# Shaping a minibinder against a cysteine-rich CPCC protein

The target is a cysteine-rich CPCC domain-containing protein from Aliiroseovarius crassostreae, possibly just one domain of it.

Target sequence: MTEISAWFTNYVRFLDVQDHAGAKKIGDYFLCPCCQLPTLEERATYEICQVCWWEDDGQDEATADQVTGGPNGRHSLTRARENFGLHMHMYDPEAAIDVVHKPSKRRLEMLQYLEDIRSERAQFSLERFRELVEAL

The site includes strand residues Y46, E47, I48 and E55, the loop around P71, and the stretch from A96 to D98. A 91-residue minibinder meets it with its first and third strands and nearby loops.

Starting binder: MSKKDFKIPSFRKYTNGEYDVVILAKKDPKYEKKVKDFIEELAKELGFKKPYEINKPDYIAYRIYVRKKFKDVKEGEKYIKEKIEKFIESL

The structures here are predicted, and every change in binding is a computer's estimate rather than a measurement.

## The first strand and the surface around Y46

What happens with P to R at position 9 and T to L at position 15? The predicted effect is strongly negative. In the starting binder, P9 rests against the target's Y46 and E47, while T15, in the loop after the first strand, forms a backbone hydrogen bond with the target's A96. The variant has no reliable placement on the target, and this round cannot separate the two mutations.

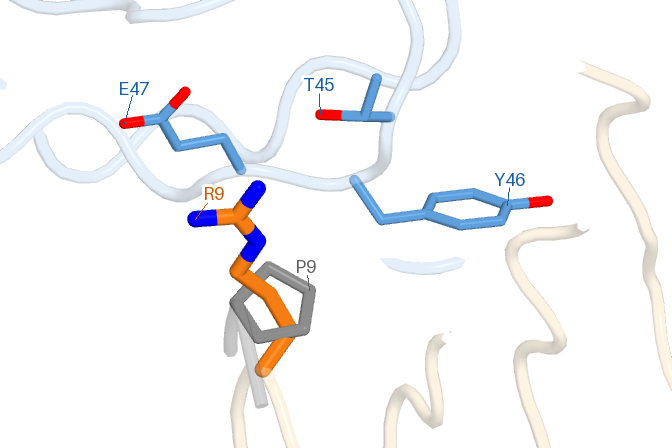
P to R at position 9 beside target T45, Y46 and E47, with the old side chain gray, the new one orange and the target's residues blue. Each close-up shows one of several predicted models, with close polar atoms joined by dashes; the text counts only contacts that most of the models share.

How does K to Q at position 56 fare? Here the predicted effect is sharply negative. The binder's loop residue K56 lies against the target's Y46, and with glutamine the complex becomes uncertain. Lysine's long carbon chain may suit the ring, or its charge may suit this acidic target.

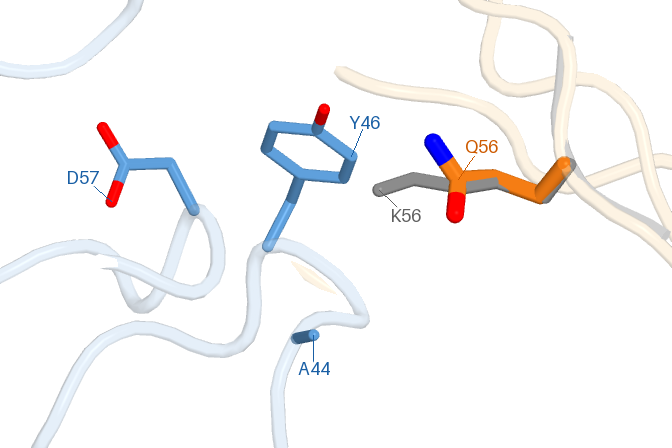
K to Q at position 56, laid onto the earlier design's pose, near target A44, Y46 and D57.

What about P to R at position 9 alone? The predicted effect is negative by a wide margin. Arginine looks like a natural partner for the target's E47, yet no convincing arrangement replaces proline's packing there. Charge complementarity is evidently not enough in this background.

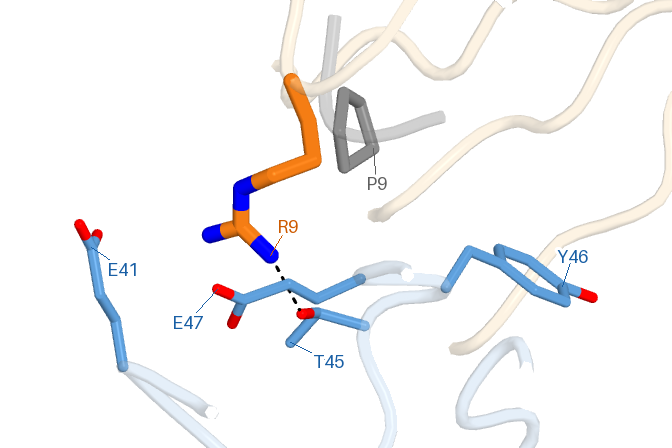
P to R at position 9 with target E41, T45, Y46 and E47.

What comes of combining S to T at position 10, Y to H at position 14 and V to G at position 22? Together they have a large negative predicted effect. The binder's S10 and Y14 sit against the target's I48 and I97 respectively, while V22, on the second strand, only grazes the site. The variant cannot be placed reliably. Glycine may loosen the sheet, but any of the three could be responsible.

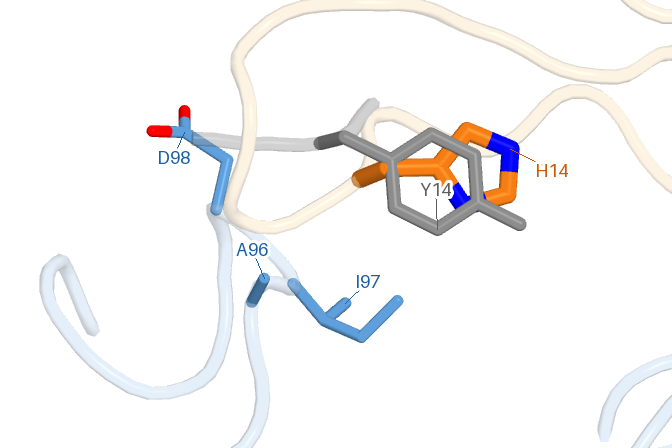
Y to H at position 14, laid onto the earlier design's pose, near target A96, I97 and D98.

## The contacts at A96, E55 and E47

Does T to L at position 15 matter by itself? It does, with a strongly negative predicted effect. Besides its backbone bond, the binder's T15 nestles against the target's A96 and I97. Leucine could in principle do both jobs, so the contacts do not explain why the model loses confidence in the complex.

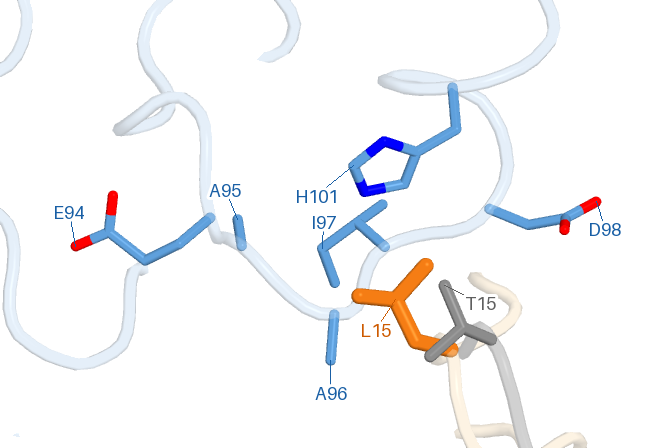
T to L at position 15, laid onto the earlier design's pose, with target residues including A96, I97, D98 and H101.

What does R to K at position 63 do? Its predicted effect is heavily negative. From the binder's third strand, R63 forms a salt bridge with the target's E55 and leans on P71. Lysine keeps the charge but yields no dependable pose, suggesting that arginine's reach and flat, multiply hydrogen-bonding tip matter.

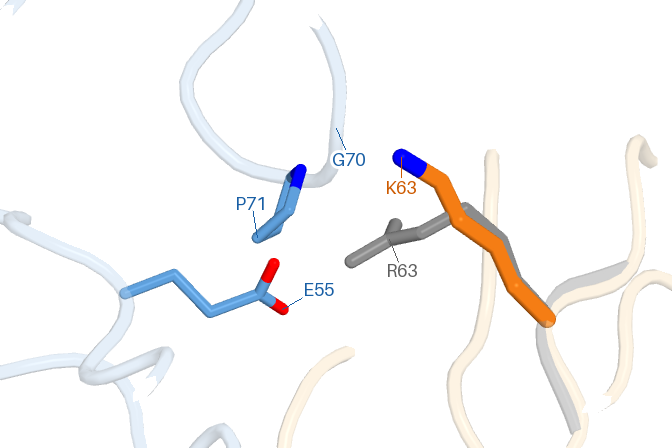
R to K at position 63, laid onto the earlier design's pose, near target E55, G70 and P71.

What if P to R at position 9, F to I at position 11 and T to L at position 15 come together? The predicted effect is positive, and all three are carried forward as the best design so far.

Where proline only packed, the binder's R9 now makes salt bridges with the target's E41 and E47 and hydrogen bonds to T45, including its backbone. The binder's S10 gains a hydrogen bond to the backbone of target Y46. L15 keeps threonine's contacts and extends to the target's D98, H101 and K102.

This design differs from the first round's only at position 11, so isoleucine makes the difference in this combination. Yet it merely brushes the target's I48 and W53, much as phenylalanine brushed I48. Its branched side chain, well suited to strands, may help the first strand settle so that the other two can engage. It is never tried alone.

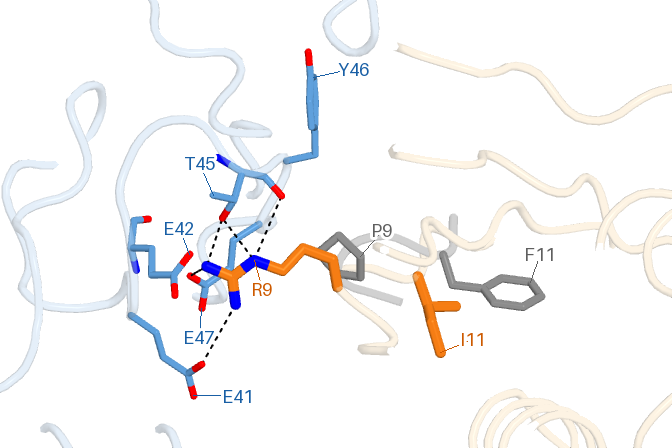
P to R at position 9 and F to I at position 11, with target E41, E42, T45, Y46 and E47.

## The loops and the supporting fold

How does the binder respond to L to V at position 15, V to P at position 22 and I to L at position 54? The predicted effect is steeply negative, with no trustworthy pose. Valine shortens the side chain that reaches the target's H101 and K102, proline removes a backbone hydrogen-bond donor from the binder's second strand, and leucine reshapes a loop contact with target Y46. Their shares of the loss are unknown.

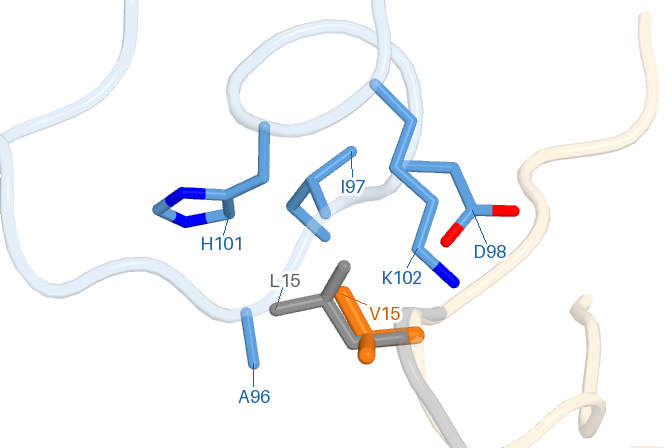
L to V at position 15 beside target A96, I97, D98, H101 and K102.

And E to D at position 85, in the binder's second helix? The predicted effect is negative. Neither residue touches the target consistently. New contacts appear elsewhere, from binder S10, V22 and L24 to target E55, Y46 and T45 respectively, but they do not explain the decline. Aspartate's poorer fit in helices is one possible reason.

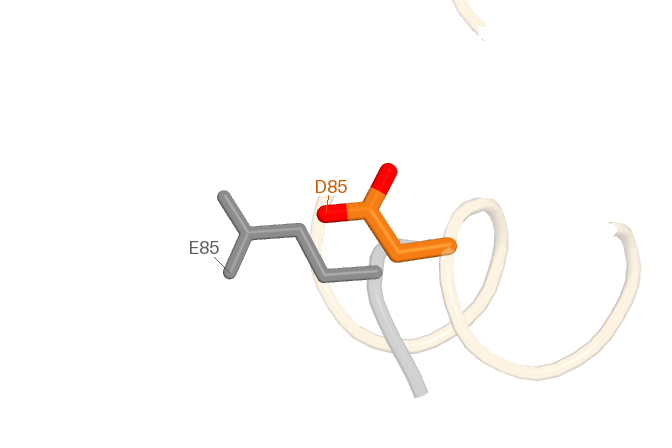
E to D at position 85, with no target residue close enough to be drawn.

What follows from K to A at position 13, L to W at position 24 and R to E at position 63? The predicted effect is very negative, and the binding arrangement becomes unclear. Alanine trims a side chain lying against the target's D98, and tryptophan adds bulk where leucine scarcely reached target T45. Glutamate puts a negative charge where arginine paired with target E55. Repulsion there is plausible, though not isolated.

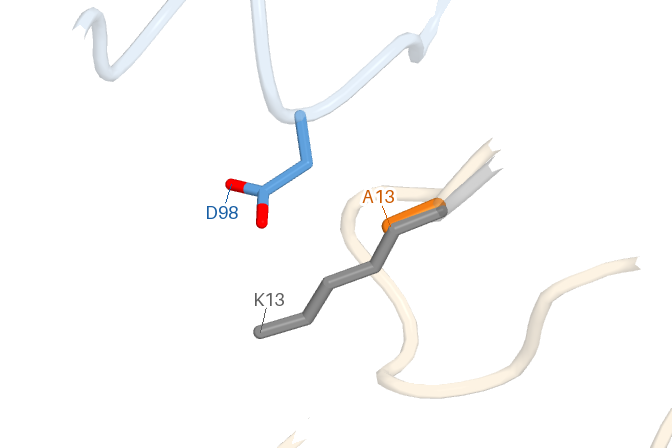
K to A at position 13 next to target D98.

## The stretch from A96 to K102

How does L to F at position 15 turn out? The predicted effect is large and negative. The binder's L15 fits along the target from A96 to D98 and on to H101 and K102, whereas phenylalanine gives no credible pose. A rigid ring may fit this surface less well than leucine does.

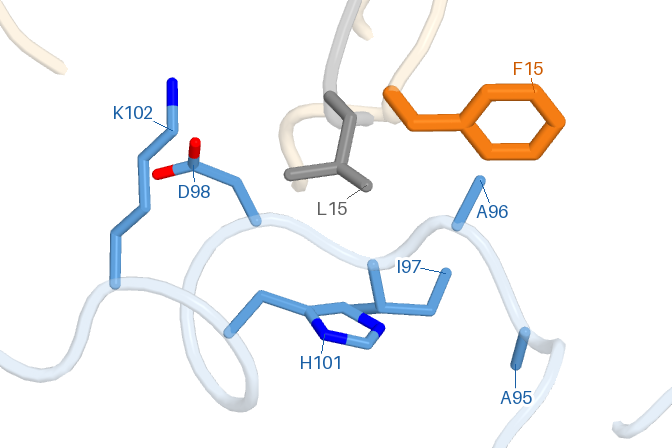
L to F at position 15, laid onto the earlier design's pose, with target residues including A96, I97, H101 and K102.

What about Y to F at position 14? The predicted effect is strongly negative here as well. Only a hydroxyl is removed, yet the complex is no longer modelled with confidence. The binder's Y14 packs against the target's I97 with no evident hydrogen bond, so its contacts leave this sensitivity unexplained.

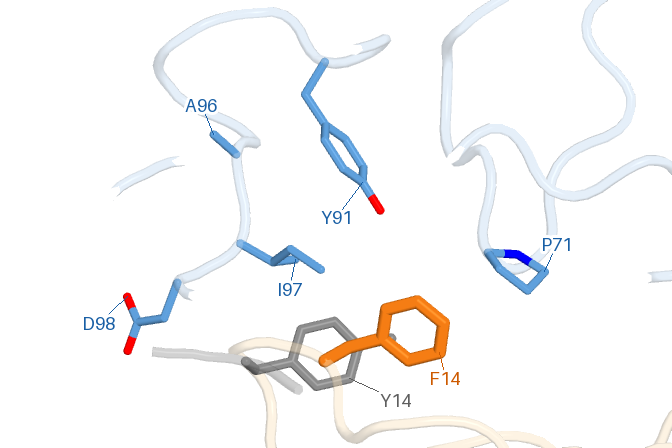
Y to F at position 14 among target P71, Y91, A96, I97 and D98.

And Y to H at position 14, this time alone? Again, a large negative effect is predicted, with an uncertain pose. Histidine is polar but offers the target's I97 a smaller ring. Taken with the phenylalanine result, this suggests the position needs both tyrosine's size and its hydroxyl.

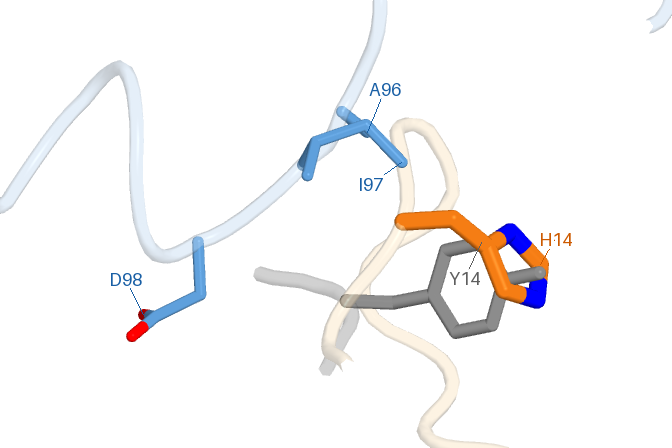
Y to H at position 14, laid onto the earlier design's pose, beside target A96, I97 and D98.

## The third strand and the acidic residues

What does Y to F do at position 59? The predicted effect is positive, and this becomes the best design so far. On the binder's third strand, Y59 was hydrogen-bonded to the backbone of the target's A44. Phenylalanine gives up that bond and lies against target T45 and Y46, while binder L15 loses touch with target I97. Nonpolar packing seems to be worth more here than the hydroxyl.

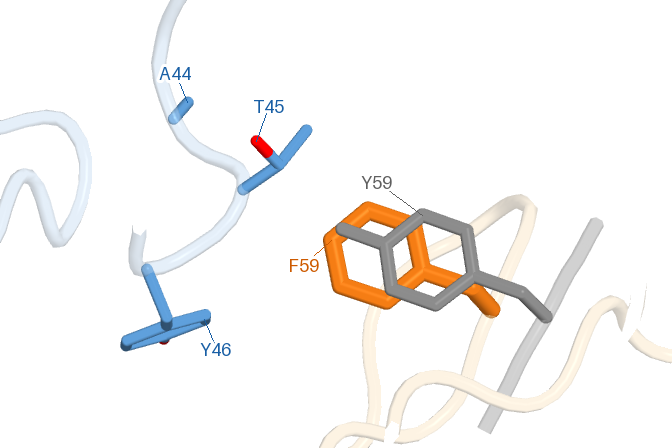
Y to F at position 59 with target A44, T45 and Y46.

Where do R to H at position 12, L to Y at position 15 and A to L at position 61 lead? Their joint predicted effect is severely negative, and no reliable pose emerges. The binder's R12 makes a salt bridge with the target's E55 and hydrogen bonds to Y91 and the P71 backbone, a network that the shorter, mostly neutral histidine is unlikely to reproduce. Tyrosine brings a ring back to position 15, and leucine may crowd target Y46 where alanine fitted. None can be singled out.

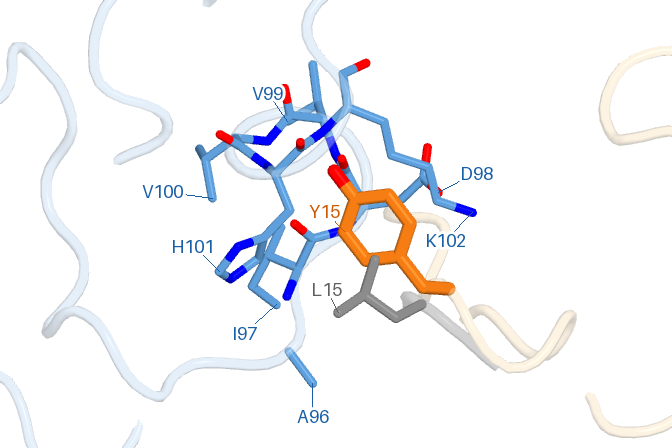
L to Y at position 15, laid onto the earlier design's pose, along target residues A96 to K102.

What happens with K to R at position 13 and I to P at position 54? The predicted effect is strongly positive, and both are kept. The binder's R13 retains lysine's backbone hydrogen bond and packing with the target's D98 and adds a salt bridge to it. P54 rests on target Y46 as isoleucine did, and may stiffen its loop. Elsewhere, binder K7 gains a salt bridge with target E41, and binder Y52 settles against target Y46 and G70. The credit belongs to the pair, since neither is tried separately.

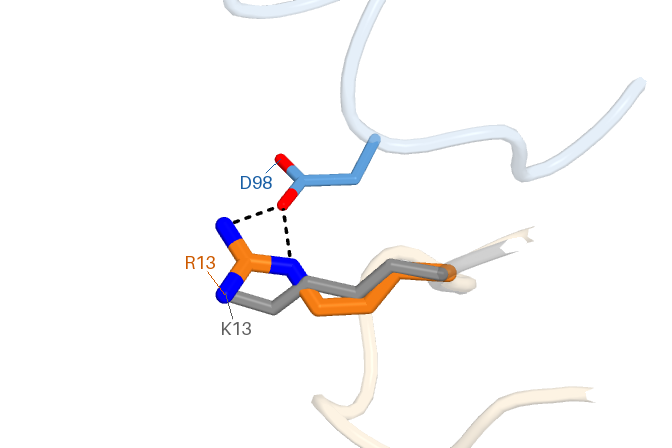
K to R at position 13 beside target D98.

## What this target wants from a binder

That last design is the best overall, with a confidently modelled interface and far better predicted binding than the start. It carries R9, I11, R13, L15, P54 and F59.

Final binder: MSKKDFKIRSIRRYLNGEYDVVILAKKDPKYEKKVKDFIEELAKELGFKKPYEPNKPDFIAYRIYVRKKFKDVKEGEKYIKEKIEKFIESL

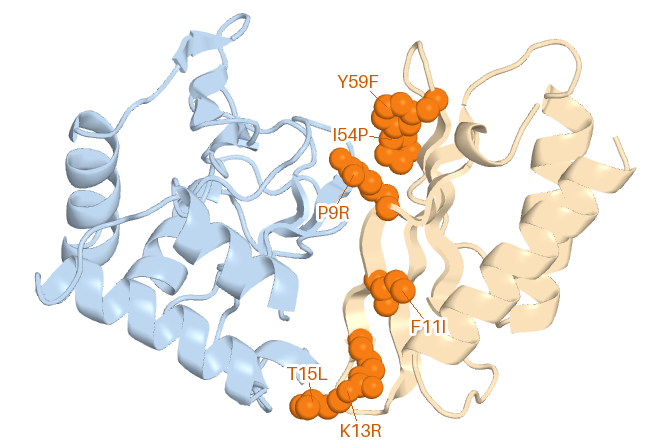
The whole final complex, with the target pale blue, the binder pale orange and the side chains that differ from the start as orange spheres.

The predictions favor long, positively charged side chains facing the target's acidic residues: binder K7 and R9 at E41, R9 also at E47, R12 and R63 at E55, and R13 at D98. Backbone hydrogen bonds from binder positions 13 and 15 to target D98 and A96 secure the end of the first strand.

Around the target's Y46, they favor close packing from binder Y52, P54, K56, F59 and A61. Toward target I97 and H101, they prefer tyrosine at binder position 14 and leucine at 15. Both L15 and R9 are favored only in the company of I11.

They argue against rings at position 15, and against seemingly mild swaps: F or H at 14, Q at 56, K at 63 and even D at the distant position 85. Removing a tyrosine hydroxyl is predicted to help at 59 and hurt at 14, so each substitution needs judging in its own surroundings.